The starting design is a 94-residue helical minibinder that lays its first two helices against the target, an anti-sigma factor antagonist from Planctomycetota. All structures here are computed, and every change in binding is a prediction, not a measurement.

Target sequence: MPKRRRDVEFKEQKVGAVLVLRPEGPLKADSAEDLKNRMTQAMGESLGRCVLDASAIQFIDSRGLETLLEINEAVAQTGHLLKLCGANETVREVLDLTQLAAQFEQFPDVSSAVRSFL

Starting design: EEEKENREQLKKVIRFIRRLFRRVRAWIEEDDDDDDDDIAINFLAEILIGIERLAPSPKMRNLLRQLKEVFRKDKDPEKFEEELDYLEEEVEEQ

On the binder's first helix, Val13 and Phe16 rest on the target helix running through Thr90, Glu93, Val94 and Leu97. Further along, the binder's Leu20, Val24 and Trp27 gather around the target's loop residue Phe59, as does Ile47 from the second helix. The binder's Ile51 and Leu54 cover a mostly nonpolar patch formed by the target's Leu65, Val94 and Thr98. Salt bridges join the binder's Arg23, Asp31 and Arg53 to the target's Glu89, Arg5/Arg6 and Glu66, respectively.

Each mutant is compared with the parent sequence, the best design up to that point, and all replacements are in the binder.

What does R23T, in the first helix, do to predicted binding?

Result: It is predicted to weaken binding, and the parent sequence stays. Arg23 forms a salt bridge with the target's Glu89 and a hydrogen bond to its Thr90. Threonine is short, uncharged and less suited to a helix, and any of these traits could matter. The mutant cannot be placed reliably on the target, so its contacts are unknown.

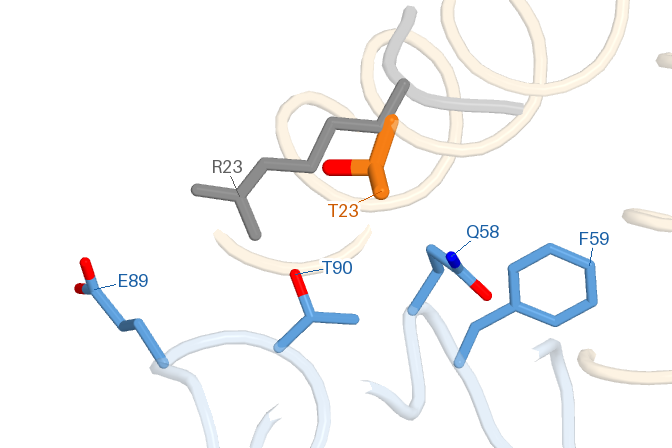
R23T, with the old side chain in gray, the new one in orange, and the target's Gln58, Phe59, Glu89 and Thr90 in blue. Dashes in these pictures mark polar contacts in a single prediction; the text goes by what most predictions agree on, which may be fewer bonds.

How does R23M/G50A, with one replacement in each of the first two helices, compare?

Result: This mutant is a poorer predicted binder and is dropped. Methionine keeps much of arginine's length but cannot form its salt bridge. Gly50 lies just within reach of the target's Ser62, Leu65 and Thr98, where an added methyl group might crowd the interface. With two replacements and no dependable model of the complex, the cause remains open.

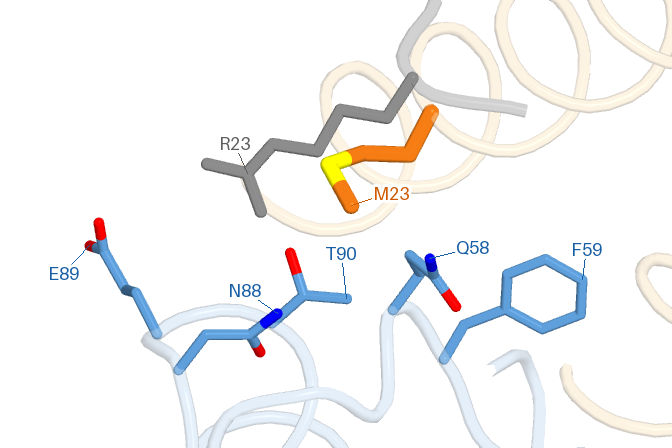
R23M near the target's Phe59, Glu89 and Thr90.

What follows from I51S, in the second helix?

Result: Predicted binding is reduced, so Ile51 stays. It sits against the target's Val94 and Thr98, and a small, polar serine would probably leave that surface poorly covered. The mutant's position on the target is too uncertain to confirm this.

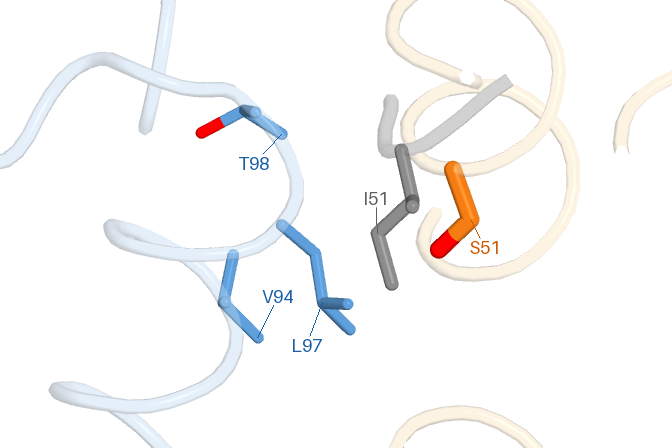
I51S, laid onto the earlier design's pose, with the target's Val94, Leu97 and Thr98.

How does L54S, near the end of the same helix, fare?

Result: It gives a predicted loss and is not kept. Leu54 leans on the target's Leu65 and Thr98. No reliable binding geometry emerges for the mutant, but serine presumably lacks the nonpolar bulk to fill this space.

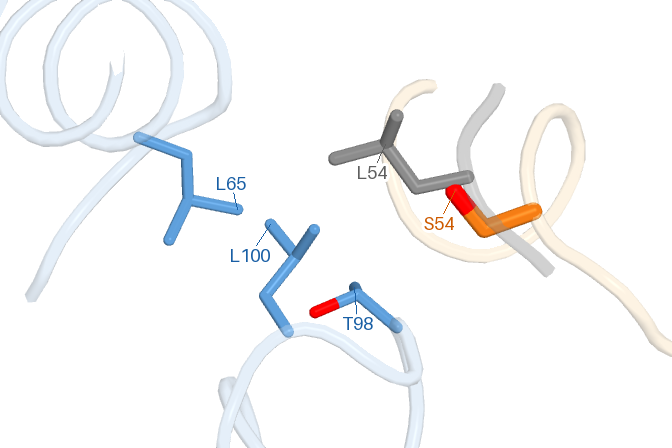
L54S beside the target's Leu65, Thr98 and Leu100.

What is the effect of F43I, earlier in the second helix?

Result: It is predicted to strengthen binding, and the mutant becomes the parent sequence. Phe43 lies against the target's Lys28, whereas Ile43 meets its Phe59. An aromatic ring is plausibly a better partner for a nonpolar side chain than a flexible, charged lysine is. The rest of the interface adjusts too: the binder's Leu20 trades the target's Phe59 for Thr90, and Ile51 loses touch with the target's Val94.

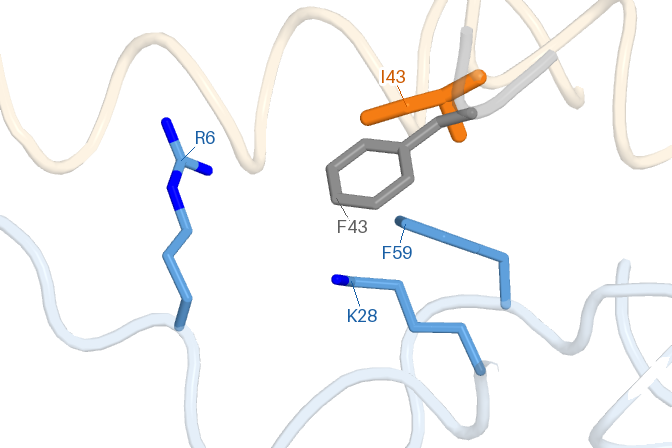
F43I with the target's Arg6, Lys28 and Phe59.

What happens when the second helix carries L54Y?

Result: Predicted binding is improved, and Tyr54 is carried forward. It keeps leucine's contacts with the target's Leu65 and Thr98 and extends to Leu69 and Leu100, while the binder's Ile51 regains the target's Val94. Taken with the serine mutant, this suggests a roomy hydrophobic patch that rewards a side chain large enough to span it.

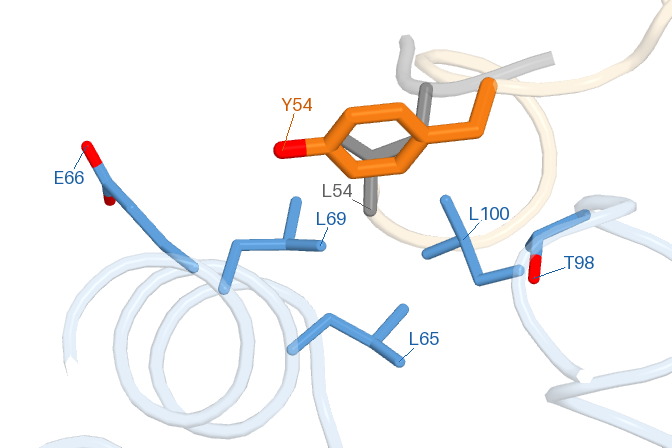
L54Y among the target's Leu65, Glu66, Leu69, Thr98 and Leu100.

How does V24F/E46D, spanning the first two helices, compare with the parent sequence?

Result: The pair is predicted to destabilize the complex and is discarded. Phe24 touches the target's Phe59, as valine does. Asp46, like glutamate, lies against the target's similarly charged Asp61 and keeps a backbone hydrogen bond with its Ser62. The losses appear elsewhere, as the binder's Trp27 leaves the target's Pro26 and Gln58, and Arg23 no longer nestles against the target's Thr90. The larger Phe24 may displace its neighbors, though neither replacement is tested alone.

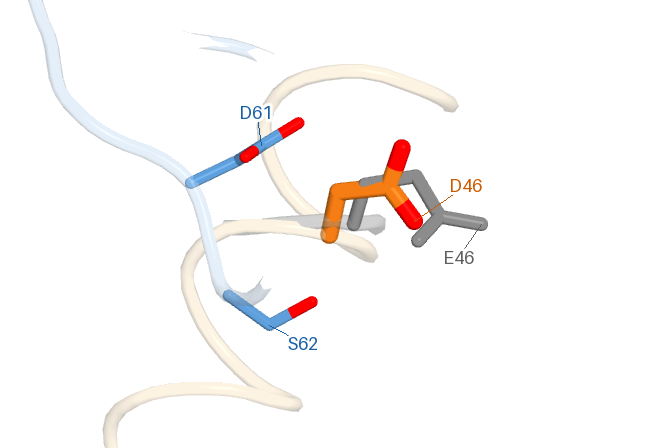
E46D next to the target's Asp61 and Ser62.

What does E30Q/I51D, also in these two helices, do?

Result: It brings a large predicted loss, and the parent sequence stands. Glu30 has no lasting contact with the target, while Ile51 covers the target's Val94 and Thr98. Burying a charged aspartate there would be costly, which makes I51D the likelier cause. This remains an inference, since the replacements come together and the complex cannot be modelled with confidence.

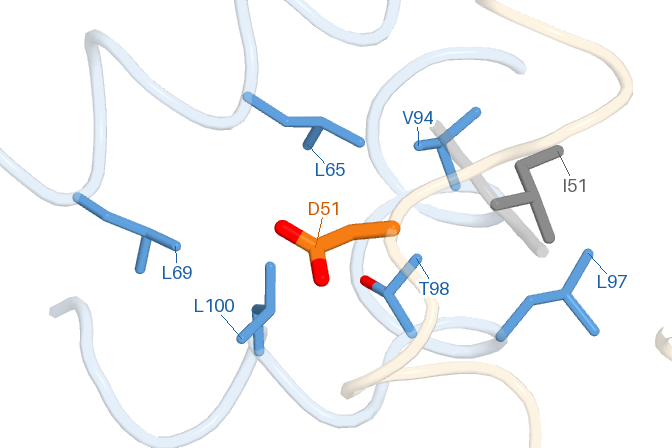
I51D, laid onto the earlier design's pose, with target residues including Leu65, Val94, Leu97 and Thr98.

What comes of D31N/S57N, at the end of the first helix and in the loop after the second?

Result: This mutant is a better predicted binder, and both replacements are kept. Asn31 gives up the aspartate's salt bridges with the target's Arg5 and Arg6, and position 57 has no persistent target contact before or after. The binder's Val13 settles against the target's Leu97, but the contacts do not readily explain the gain. Those salt bridges, at least, seem dispensable.

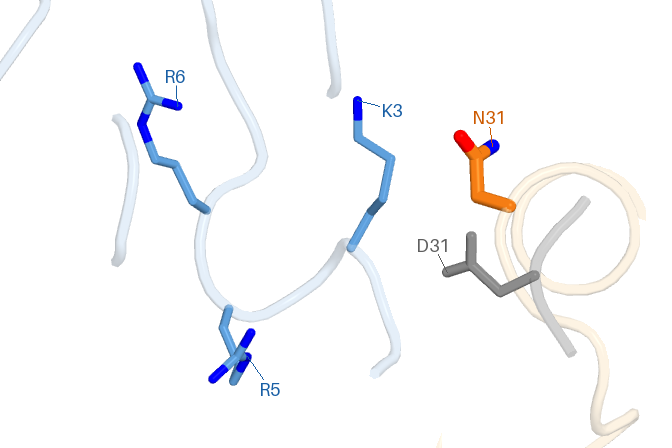
D31N near the target's Lys3, Arg5 and Arg6.

How does D32G/I51S, in the loop after the first helix and in the second helix, turn out?

Result: It is predicted to weaken binding greatly and is set aside. Position 32 stays clear of the target, while Ser51 only grazes the target's Thr98 and loses Val94. The binder's Trp27 gains the target's Lys28, but along the second helix Ile47 parts from the target's Phe59 and Ile49 from its Ser62. Since I51S alone also gave a predicted loss, Ile51 probably helps seat this helix, although the glycine may contribute.

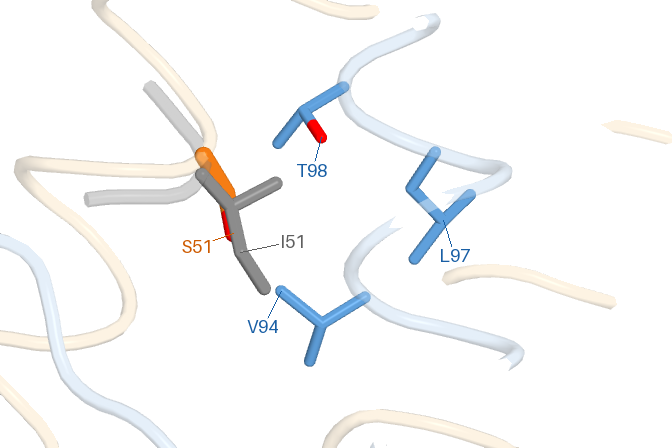
I51S facing the target's Val94, Leu97 and Thr98.

What is the outcome of K12R/I39E, early in the first and second helices?

Result: The pair is predicted to stabilize the complex and joins the parent sequence. Lys12 only brushes the target's Glu93, whereas Arg12 forms salt bridges with Glu93 and Asp96. Position 39 makes no regular target contact in either form, and the binder's Trp27 picks up the target's Lys28. Arginine's reach and broad charged tip suit this acidic stretch, a plausible source of the gain, though I39E cannot be excluded.

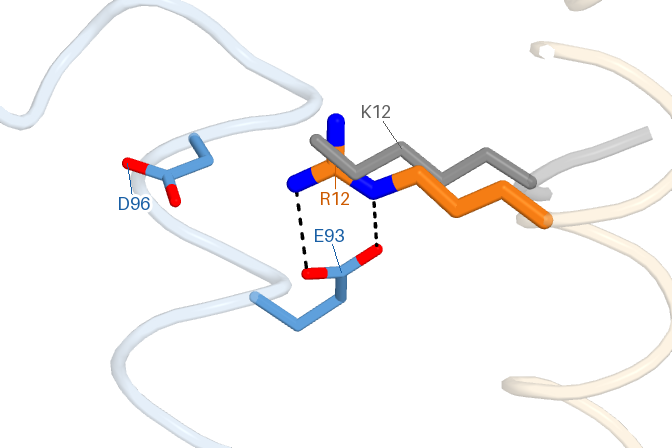
K12R with the target's Glu93 and Asp96.

How does V13W, in the first helix, affect the design?

Result: Predicted binding is reduced, and valine is retained. In the parent sequence Val13 makes only light contact with the target's Leu97, and Trp13 lies more fully against it. The contacts therefore do not account for the loss. The bulky ring may fit poorly among the binder's own side chains.

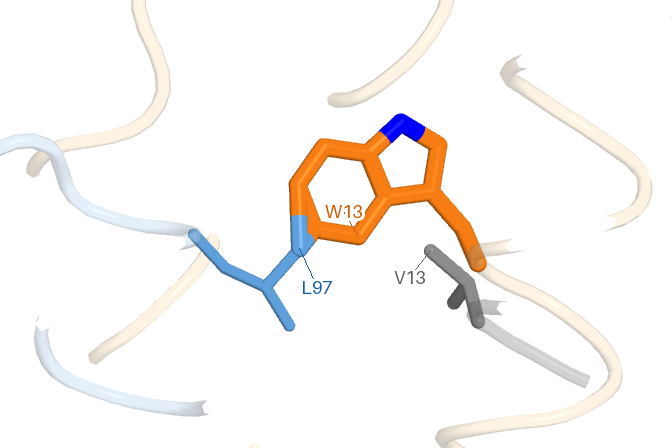
V13W beside the target's Leu97.

What does R19K/D32G, in the first helix and the loop after it, change?

Result: Predicted binding is essentially unchanged, and neither replacement is adopted. Arg19 just reaches the target's Glu89, and Lys19 forms a salt bridge with it. Gly32 again stays off the target. An exposed ion pair may add little because water competes for both charges, or the two replacements may offset each other.

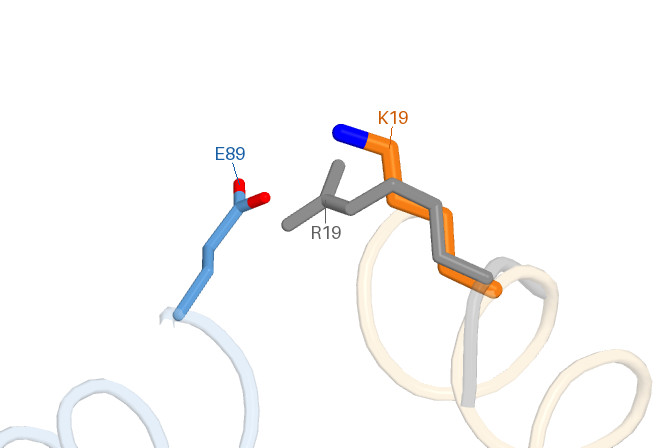
R19K near the target's Glu89.

How does R23I/I28A, both in the first helix, perform?

Result: It yields a predicted gain and becomes the parent sequence. By this stage Arg23 lies against the target's Thr90 and hydrogen-bonds to it, without the original bridge to Glu89. Ile23 makes only glancing contact with the target's Phe59 and Thr90, and the binder's position 28 has no consistent target contact either way. These contacts offer no clear explanation. Threonine and methionine at position 23 appeared in poorer predicted binders, so removing arginine is no general rule. The changed background, isoleucine's shape or the helix-favoring Ala28 could each matter.

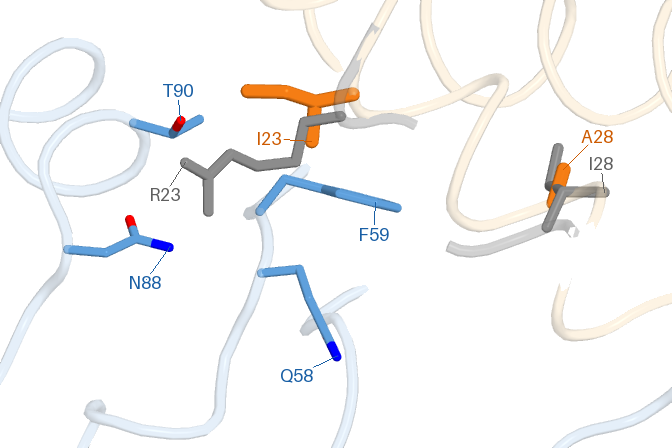
R23I/I28A with the target's Gln58, Phe59, Asn88 and Thr90.

What is the effect of A55S, in the loop after the second helix?

Result: The mutant is about as good a predicted binder as the parent sequence, which is retained. Ala55 skims the target's Leu97 and Thr98, and Ser55 skims only Leu97. Such marginal contact seems to leave room for either small side chain.

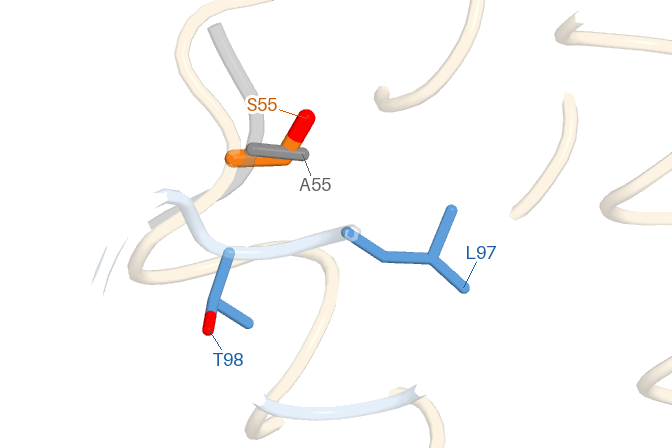
A55S near the target's Leu97 and Thr98.

How does F16Y/P56L, in the first helix and that same loop, fare?

Result: It is predicted to destabilize the complex substantially and is not carried forward. Tyr16 keeps phenylalanine's contacts with the target's Thr90, Glu93, Val94 and Leu97 and adds a hydrogen bond to the Thr90 backbone. Leu56 touches the target's Gln99, as proline does. Elsewhere, the binder's Arg12 gains contact with the target's Glu93 and Leu97, and Glu39 pairs with the target's Arg4, while the binder's Met60 loses Leu97. The contacts hardly explain so large a loss. Burying a hydroxyl may be costly, or the loop may need proline's rigidity.

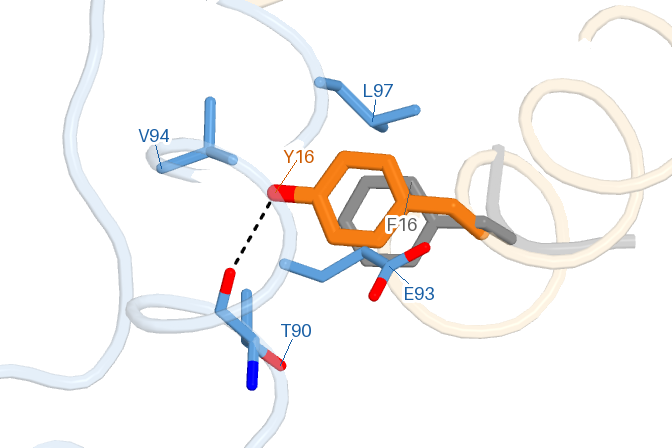
F16Y against the target's Thr90, Glu93, Val94 and Leu97.

What does N62E, in the third helix, do?

Result: Predicted binding is about the same, so the binder keeps Asn62. Neither side chain engages the target, which fits the lack of effect. A new contact between the binder's Arg12 and the target's Leu97 brings no evident benefit.

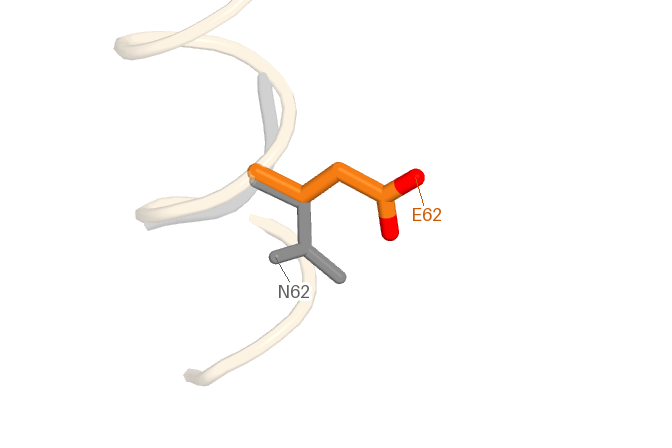
N62E, with no target residue close enough to be drawn.

The best design overall carries K12R/R23I/I28A/D31N/I39E/F43I/L54Y/S57N. It is a far better predicted binder than the starting design, and its interface is modelled with confidence.

Final design: EEEKENREQLKRVIRFIRRLFRIVRAWAEENDDDDDDDEAINILAEILIGIERYAPNPKMRNLLRQLKEVFRKDKDPEKFEEELDYLEEEVEEQ

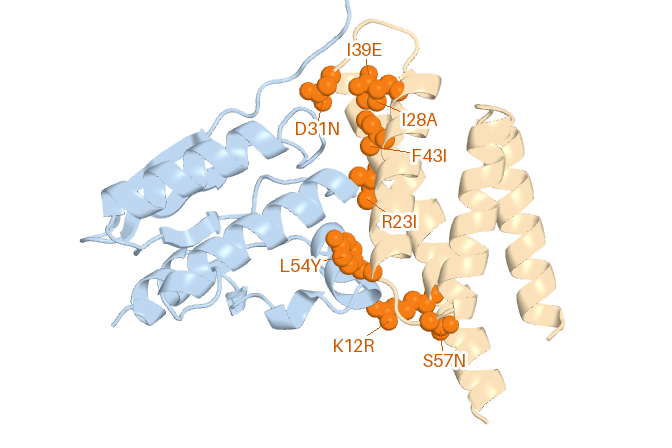
The whole final complex, with the target in pale blue, the binder in pale orange and the side chains that differ from the start as orange spheres.

Against this target, the predictions favor a well-fitted hydrophobic interface. The clearest preferences in the binder are a nonpolar side chain such as Ile51 over the target's Val94 and Thr98, a large aromatic such as Tyr54 across its Leu65, Leu69, Thr98 and Leu100, and Ile43 against its Phe59. The binder's Val24, Trp27 and Ile47 complete the cluster around Phe59, while Phe16 lies along the target helix from Thr90 to Leu97. At the edge, Arg12 bridges to the target's Glu93 and is favored in combination with I39E.

The predictions argue against small polar side chains at binder positions 51 and 54, aspartate at 51, tryptophan at 13, and the pairs V24F/E46D and F16Y/P56L. Added salt bridges, hydrogen bonds or bulk do not reliably improve predicted binding, whereas fuller coverage of the target's nonpolar patches by side chains that fit them tends to be favored.